# Antibody Fv variants against a phage antirepressor KilAC domain

The target was a phage antirepressor KilAC domain-containing protein from Gammaproteobacteria.

Target sequence: PKAPKAAFVDHYVDVGTSKSLRETAKILKMPEKAMIERLIEDRLLFRQSGKLLPFASEKVKPLFTVKTGTAECGHNYTQTRVTAEGMRFIAEQYATELML

Starting Fv, numbered sequentially along each chain: VH: QVQLPESGPRLVKPSETLSLTCSVSGESINSDNLLWTWIRQHPGKGLEWIGNIKSDGKTWYSPSLKTRLTISIDTSKNQFYLRLNSATAADTAVYYCARVTNRIDYFGDETDTIDVWGQGTTVTVSS VL: DIVMTQSPLSLPVTPGEPASISCRSSQSVVDDNDNTLLDWYLQKPGQSPQLLIYLADKRESGVPDRFSGSGSGTYFTLKISRVEAEDVGVYYCMQMLRIPATFGQGTKVEIK

Here is the predicted structure of the unmutated complex.
């Protein structure tokens, strides 16, 4: 296996295959707020200045990526996205409790 | 309490430069997370976006005004400015300065929105 | 330019009745992050505009729950479930996805 790198760098590499948190909840047919609450409660994501960001632990690192950019009108944005592995993890971990 | 009073001459002659100042109070203009904007409202009509500026001086202009337009910022004075050259009667409007900030929803999704507006100042372009 | 077209332009209402305003954009206002970048503003008589709704359906802090936004892609609706006297003014939809940022023409809501 590859030596650990800063979670930030690894997350950028995975951005192209990822889904937003909103899309993830829709695909998995989970209540959107409940899914987010569980991800925060289980210390997979945390809020910093309103943004939802993934923890940098080895458990969490493969589950999410962080997309950054600049909107056409000038504003910088940050968005946490869910990888394919993250999608499987969320489905497996929370399906019994949260799926509609 | 963030406030954004606009000031400057209220009457501008055709072909002259329209110049306005926005004086920001209640917070520092020197923030990476904010954009500062000018918007105008023509008599009896709706709103028109003019342009944005960041604290580092980078600007984004409406294409229709770009050739006549300069927006600038002075972080030491906590002010930003509008200059519109070669004024015509079509530039008669109420001019607002405003703050563009992100709103972050429950999912962490971000959008640019105009959350604080100045009170507006009327500029008339007339000979 | 993304043209924002509102309907109706004038909307007389009786207090207590519902009101509905539509906004159509000439292009999608959905960004690369799947966010719908559609705002609604209210300009009350003699005042500057104020933000009501962002991201098409999110109420700004302090905005009463009688206001709701909905819509997708290029068609959007602002609804007021029971109009109050303080709700009079001109309502604008706005996009800031593409330069230039653009507003609808405005819908004047007034008590009849």
């Amino acid at each position: 296996p590859k030596a650990p790198k800063a979670a930030f760098v690894d997350h950028y590499v995975d951005v192209g295959t990822s889904k937003s948190l909103r899309e993830t909840a829709k695909i998995l047919k989970m209540p959107e707020k409940a899914m987010i609450e569980r991800l925060i409660e289980d210390r997979l994501l945390f809020r910093q200045s309103g943004k939802l960001l993934p923890f940098a632990s080895e458990k969490v690192k493969p589950l999410f990526t962080v997309k950054t950019g600049t909107a056409e009108c000038g504003h910088n944005y940050t968005q946490t996205r869910v990888t394919a592995e993250g999608m499987r993890f969320i489905a497996e971990q929370y399906a019994t409790e949260l799926m509609l | 309490q963030v406030q954004l009073p606009e000031s400057g001459p209220r009457l501008v002659k055709p072909s002259e430069t329209l110049s306005l100042t926005c004086s920001v109070s209640g917070e520092s203009i020197n923030s990476d997370n904010l954009l500062w904007t000018w918007i105008r409202q023509h008599p009896g009509k709706g709103l028109e976006w003019i342009g944005n500026i960041k604290s580092d001086g980078k600007t984004w202009y409406s294409p229709s005004l770009k050739t006549r337009l300069t927006i600038s910022i002075d972080t030491s004075k906590n002010q930003f400015y509008l200059r519109l050259n070669s004024a015509t009667a079509a530039d008669t409007a109420v001019y607002y300065c405003a703050r563009v900030t992100n709103r972050i929803d429950y999912f962490g999704d971000e959008t640019d929105t105009i959350d604080v507006w100045g009170q507006g100042t009327t500029v008339t372009v007339s000979s | 330019d993304i043209v924002m077209t509102q309907s109706p332009l004038s909307l007389p209402v009786t207090p207590g009745e519902p009101a509905s305003i539509s906004c159509r954009s000439s292009q999608s206002v959905v960004d690369d992050n799947d966010n719908t970048l559609l705002d609604w503003y209210l300009q009350k008589p003699g005042q500057s505009p104020q933000l009501l709704i962002y991201l098409a359906d999110k109420r700004e802090s302090g905005v009463p729950d009688r206001f709701s936004g909905s819509g997708s892609g290029t068609y959007f609706t602002l609804k007021i479930s029971r109009v109050e006297a303080e709700d009079v003014g001109v309502y604008y939809c706005m996009q800031m996805l593409r330069i230039p940022a653009t507003f609808g023409q405005g819908t004047k809501v007034e008590i009849k």

All structures and binding effects described here were predicted by a model, and none was measured experimentally.

## Heavy W60S/Y106D/D109N, light K58W

Predicted binding weakened relative to the starting sequence, which remained the parent. In CDR-H2, Ser60 gave up the tryptophan's packing against target Cys73 and Gly74. In CDR-H3, Asp106 kept a backbone hydrogen bond to target Arg47 but lost the ring's packing, and Asn109 lost a salt bridge to target Arg22. Light Trp58 removed a positive charge near that arginine, apparently without compensating.

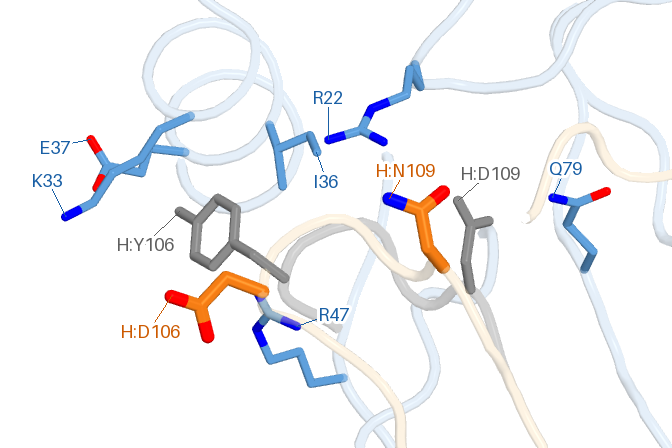
Heavy Y106D/D109N near target Arg22, Ile36 and Arg47, with old side chains gray, new ones orange and target residues blue. In every panel, a dashed line is a polar contact in that particular model; the description keeps to bonds found in a majority of the models.

## Heavy K54N/D105Y/F107W/D109K

Modelled engagement of the target waned with this variant. Heavy Asp105 and Asp109 had both formed salt bridges with target Arg22. Both bridges disappeared, and Lys109 placed a like charge nearby, a plausible penalty. Heavy Trp107 no longer packed against that arginine, and heavy Asn54 lost the hydrogen bond to the target's Gly74 backbone.

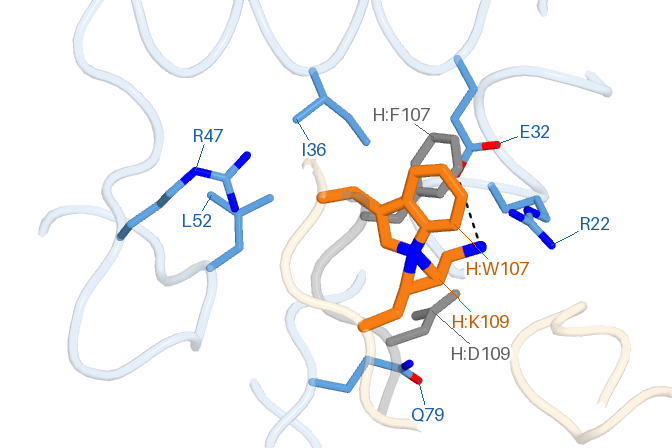
Heavy F107W/D109K with target Arg22, Glu32 and Ile36.

## Heavy W60Y/N102Q/I104Y, light N35H

The predicted consequence for complex formation was a gain, and this variant became the parent sequence. Heavy Tyr60 preserved packing against target Cys73 and Gly74, as heavy Tyr104 did against Gly50 and Lys51. Heavy Asn102 had rested on target His75, whereas the longer glutamine reached the Asn76 backbone with a hydrogen bond. Light residue 35 shifted from grazing target Gln79 to grazing Arg22. No single mutation could be credited.

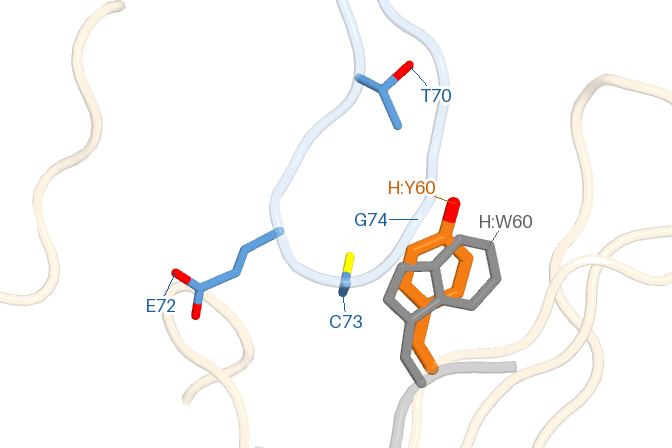
Heavy W60Y beside target Cys73 and Gly74.

## Heavy G108N/D109A, light D34Y/R98G

With the new parent as the baseline, these mutations sharply lowered predicted affinity. Light Gly98 abolished the CDR-L3 salt bridge to target Glu72, and heavy Ala109 lost hydrogen bonding and packing with target Gln79. Light residue 34 moved from target Arg22 to Glu23. Heavy Asn108 gained contacts with target Leu52, which apparently did not offset the losses.

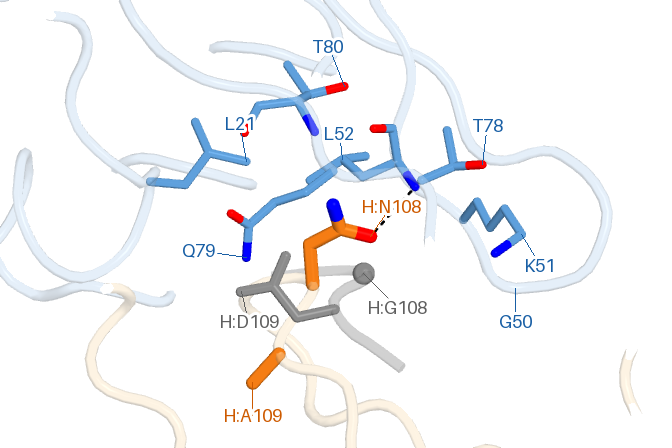
Heavy G108N/D109A with target Leu52 and Gln79.

## Heavy Y106A

Y106A weakened predicted binding relative to the parent sequence. Alanine retained the backbone hydrogen bond to target Arg47 but lost the packing against Lys33, Ile36 and Arg47. This isolated mutation suggested that the ring itself mattered, probably by covering the isoleucine and the aliphatic stems of the two basic residues.

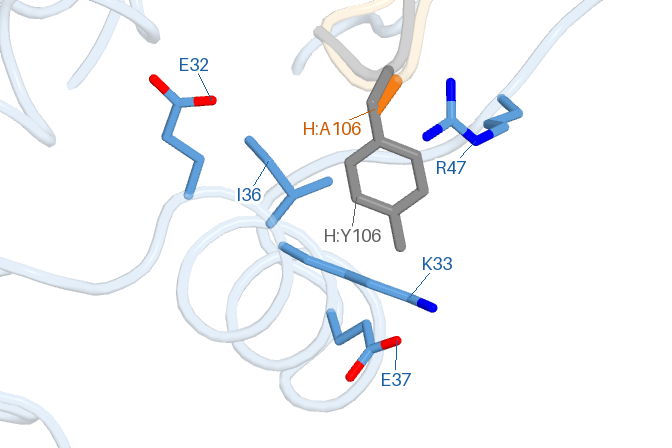
Heavy Y106A with target Lys33, Ile36 and Arg47.

## Heavy N33G/Y106F/G108L/D112Y

Computed engagement of the target fell steeply. Heavy Phe106 packed only against target Lys33 and lost the Arg47 backbone bond. Heavy Leu108 reached target Leu21 while heavy Phe107 left it, suggesting that added bulk rearranged the loop. Heavy Tyr112 exchanged a hydrogen bond with target His75 for one to the Asn76 backbone, and heavy Gly33 gave up only a marginal contact.

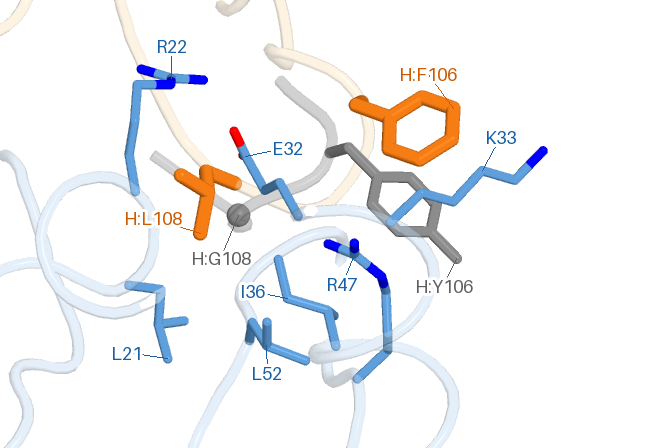
Heavy Y106F/G108L with target Leu21, Lys33 and Arg47.

## Heavy F107D

For complex formation, F107D brought a predicted gain and was carried forward. Phenylalanine had packed against target Leu21, Arg22, Glu32 and Ile36. Aspartate kept only the Arg22 contact but added a salt bridge to it, and light Asp34 gained a backbone hydrogen bond with the same arginine. A small, charged residue appeared to suit this partly polar site better than the ring.

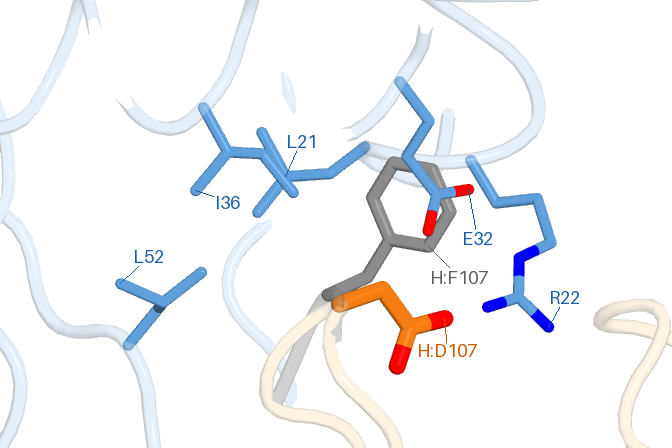
Heavy F107D with target Leu21, Arg22, Glu32 and Ile36.

## Heavy N33D/Y60W/Y104I/D107F

Against the updated parent, this combination greatly lowered predicted affinity. Heavy Phe107 recovered its earlier packing at the cost of the salt bridge to target Arg22. Heavy Ile104 touched only target Gly50, where tyrosine had spanned Ser49 to Lys51. Heavy Trp60 kept the same partners, and heavy residue 33 had no stable contact in either form. Reversing F107D probably explained part of the decline.

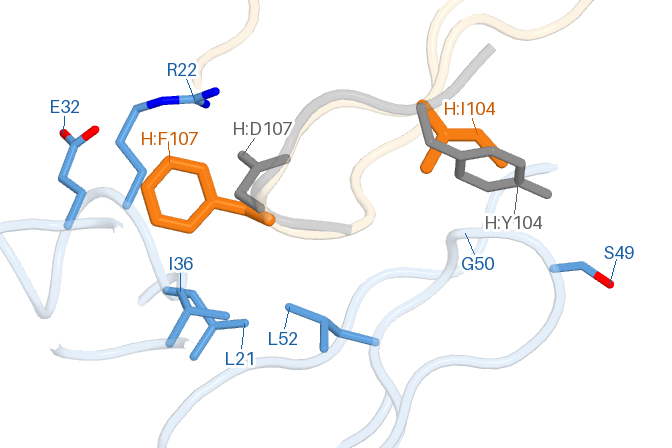
Heavy Y104I/D107F with target Arg22, Ser49 and Gly50.

## Heavy D109I, light T36S

Predicted binding improved, making this variant the parent sequence. Heavy Ile109 packed against target Gln79 without the aspartate's hydrogen bond, while heavy Glu110 gained one to that glutamine. Light residue 36 had no lasting target contact before or after. Light Asp32 gained a salt bridge to target Lys67, but heavy Asp107 and Glu110 lost theirs to Arg22 and Lys51, so the contacts did not clearly explain the improvement.

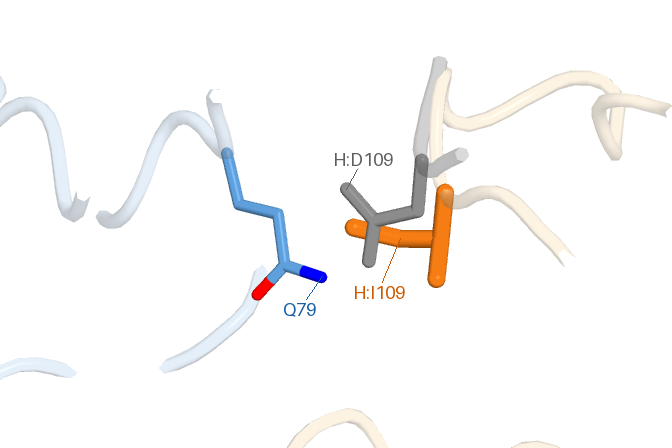
Heavy D109I beside target Gln79.

## Heavy L35G/D107Q

Modelled engagement waned markedly. Leu35 in CDR-H1 had packed against target Cys73, Gly74 and His75. Glycine lost all of this, and heavy Asn52 and Lys54 also lost their hydrogen bonds to the backbone of that segment. Heavy Gln107 removed a like charge near target Glu32 and bonded to the Arg22 backbone, so the missing leucine seemed the likelier cause.

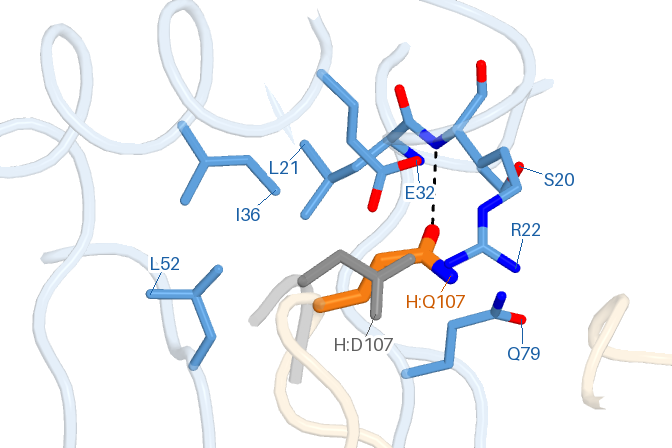
Heavy D107Q with target Leu21, Arg22 and Glu32.

## Heavy N33D/Y60F/G108A, light H35F

The computed effect on complex formation was a large loss. In this parent, heavy Asn33 contacted target His75 and hydrogen-bonded to the Asn76 backbone, and aspartate did neither. Heavy Ala108 packed against target Leu52, while heavy Asp105 lost its salt bridge to target Arg22. Both new phenylalanines kept their predecessors' contacts.

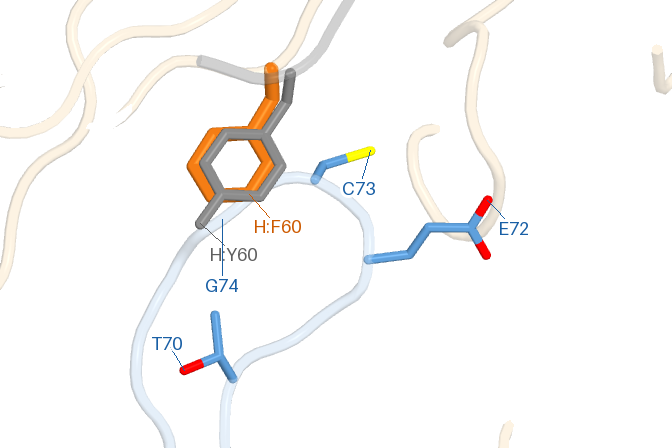
Heavy Y60F beside target Cys73 and Gly74.

## Light H35D

Relative to the parent, H35D lowered predicted affinity substantially. Histidine in CDR-L1 had packed against target Arg22, and aspartate formed a salt bridge instead. However, heavy Tyr106 lost packing with target Glu37 and Arg47, and heavy Glu110 lost its hydrogen bond to target His75. Another carboxylate in an already acidic part of the binder may have disturbed CDR-H3.

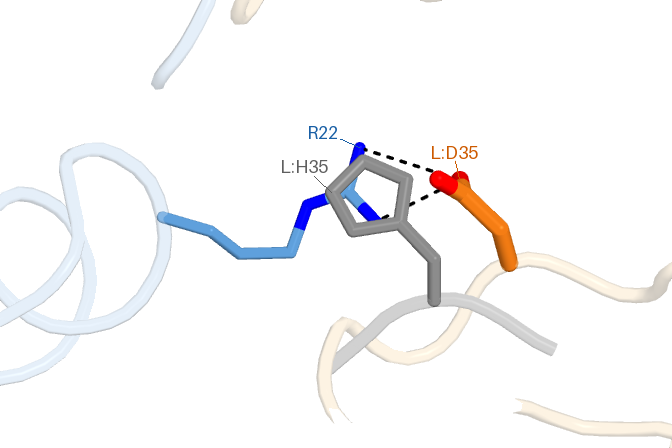
Light H35D beside target Arg22.

## Heavy Y60S/G108V, light D34Q/I99N

Predicted binding was much weaker than the parent's. Heavy Ser60 lost packing with target Gly74, despite bonding to the Glu72 backbone, and light Asn99 lost packing with target Cys73. Light Gln34 surrendered both the contacts with target Arg22 and a salt bridge to Lys26. Heavy Val108 added packing against target Lys51 and Leu52, but heavy Asp105 again lost its salt bridge.

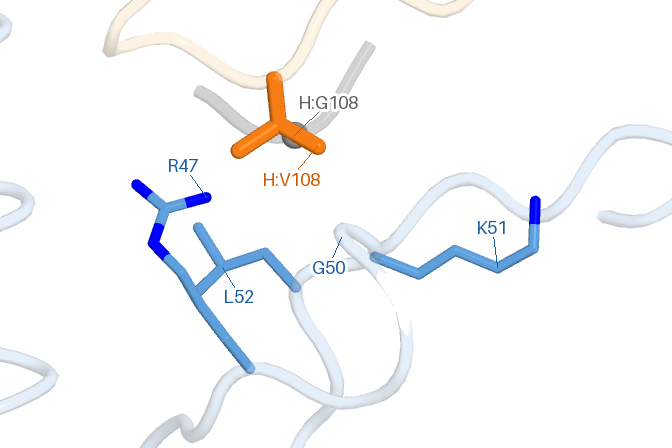
Heavy G108V with target Lys51 and Leu52.

## Heavy Y106H, light D34G

Engagement of the target was predicted to wane. Heavy His106 hydrogen-bonded to target Glu32 and kept the Arg47 backbone bond, but no longer packed against Ile36, Glu37 or Arg47. Light Gly34 retained only its backbone bond with target Arg22, losing packing there and the Lys26 salt bridge. Either change could have accounted for the decline.

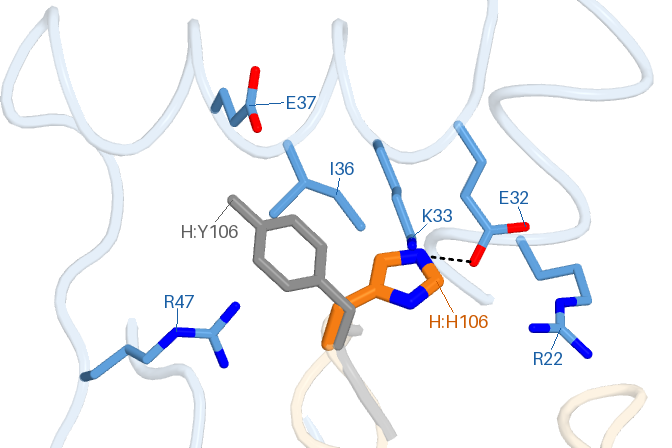
Heavy Y106H with target Glu32, Lys33, Ile36 and Arg47.

## Heavy Q102N

This reversion produced a large predicted loss in complex formation. Glutamine had packed against target His75, which asparagine, one methylene shorter, scarcely reached. Contacts with target Gln79 and Lys67 were lost elsewhere, although heavy Asp107 regained its salt bridge to target Arg22. The extra length appeared important in this parent.

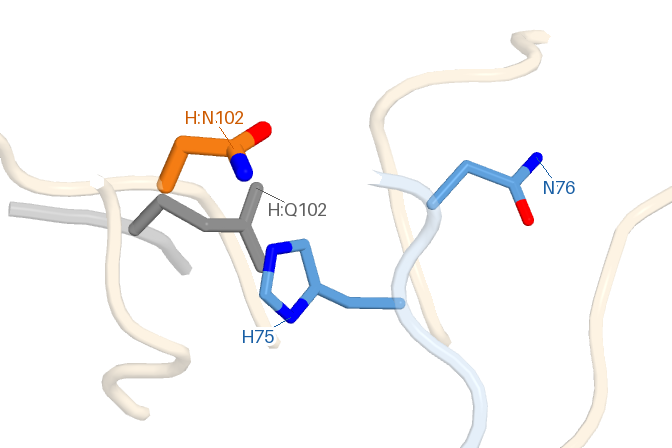
Heavy Q102N with target His75 and Asn76.

## Heavy Y104D, light D34L

Taking the parent as the baseline, this pair strongly reduced predicted affinity. Heavy Asp104 kept contact with target Gly50 but lost Lys51, despite their complementary charges. Light Leu34 packed against target Arg22 and Glu23 but could not form the Lys26 salt bridge. Heavy Glu110 also left target His75 and Gln79 for Lys51, suggesting a wider shift in the loop.

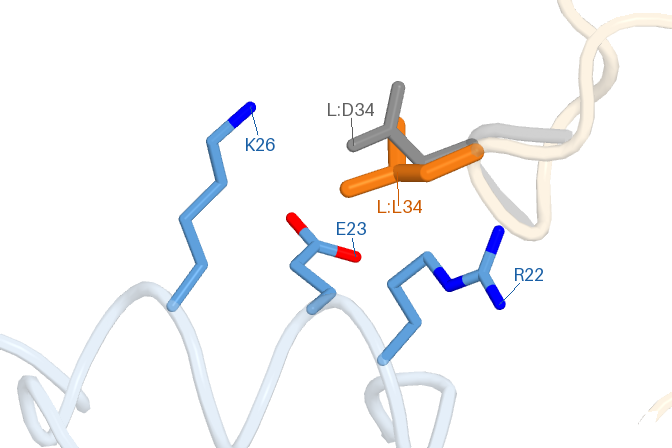
Light D34L with target Arg22, Glu23 and Lys26.

## Heavy Y60F

Predicted binding was essentially unchanged, and the parent kept tyrosine. Phenylalanine packed against target Cys73 and Gly74 just as tyrosine had. The hydroxyl therefore seemed dispensable, and Y60F was unlikely to have caused the loss in the earlier combination that contained it.

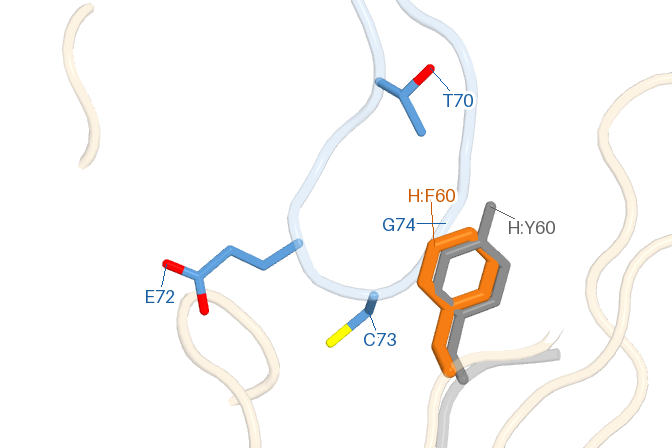
Heavy Y60F with target Glu72, Cys73 and Gly74.

## Heavy L35V/Y104W/Y106W/D107S

Computed engagement dropped considerably. The shorter heavy Val35 reached target His75 but not Cys73 or Gly74. Heavy Trp104 kept the tyrosine's partners, whereas heavy Trp106 traded packing with target Glu37 and Arg47 for Glu32. Heavy Ser107 only brushed target Leu21, against which aspartate had packed. The individual contributions could not be separated.

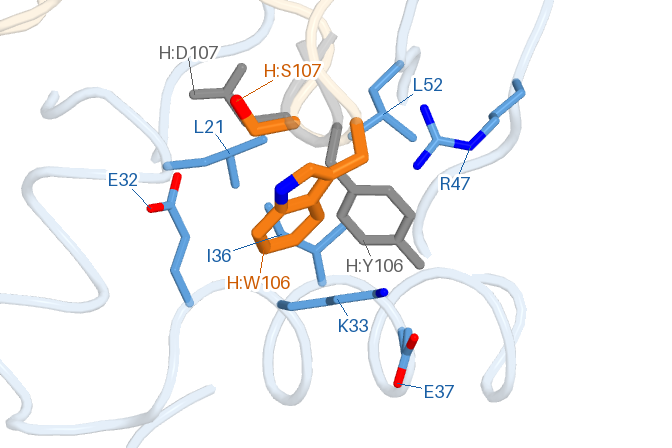
Heavy Y106W/D107S with target Leu21, Glu32, Ile36 and Arg47.

## The final design and what the predictions favored

The best design carried heavy W60Y/N102Q/I104Y/F107D/D109I and light N35H/T36S. Its predicted binding was far better than that of the starting Fv, and its interface was modelled with confidence.

Final sequence: VH: QVQLPESGPRLVKPSETLSLTCSVSGESINSDNLLWTWIRQHPGKGLEWIGNIKSDGKTYYSPSLKTRLTISIDTSKNQFYLRLNSATAADTAVYYCARVTQRYDYDGIETDTIDVWGQGTTVTVSS VL: DIVMTQSPLSLPVTPGEPASISCRSSQSVVDDNDHSLLDWYLQKPGQSPQLLIYLADKRESGVPDRFSGSGSGTYFTLKISRVEAEDVGVYYCMQMLRIPATFGQGTKVEIK

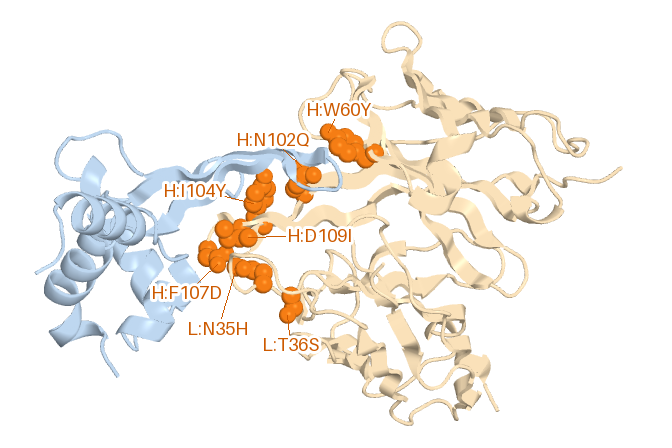
The final complex, with the target pale blue, the binder pale orange and side chains that differ from the start as orange spheres.

The predictions favored close packing around the target's Glu72–Asn76 segment, using heavy Leu35, light Ile99, tyrosine or phenylalanine at heavy 60, and the reach of glutamine at heavy 102. Heavy Asn33, Asn52, Lys54 and Asp112 supplied hydrogen bonds there. In CDR-H3, the models favored Tyr106 against target Lys33, Ile36 and Arg47, and retained Tyr104 against Gly50 and Lys51 and Ile109 against Gln79. Aspartate outperformed phenylalanine at heavy 107, although its salt bridge did not persist.

The best model paired heavy Asp105 with target Arg22, light Asp32 with Lys67, light Asp34 with Lys26, and light Arg98 with Glu72. Extra charge pairing was not automatically useful, since histidine at light 35 was strongly favored over aspartate.

Single mutations argued against shortening heavy 102, removing the ring at heavy 106 or making light 35 acidic. Combined mutations, which were weaker evidence, argued against shrinking heavy Leu35, placing serine at heavy 60, replacing heavy Gly108 or removing the charge of light Asp34.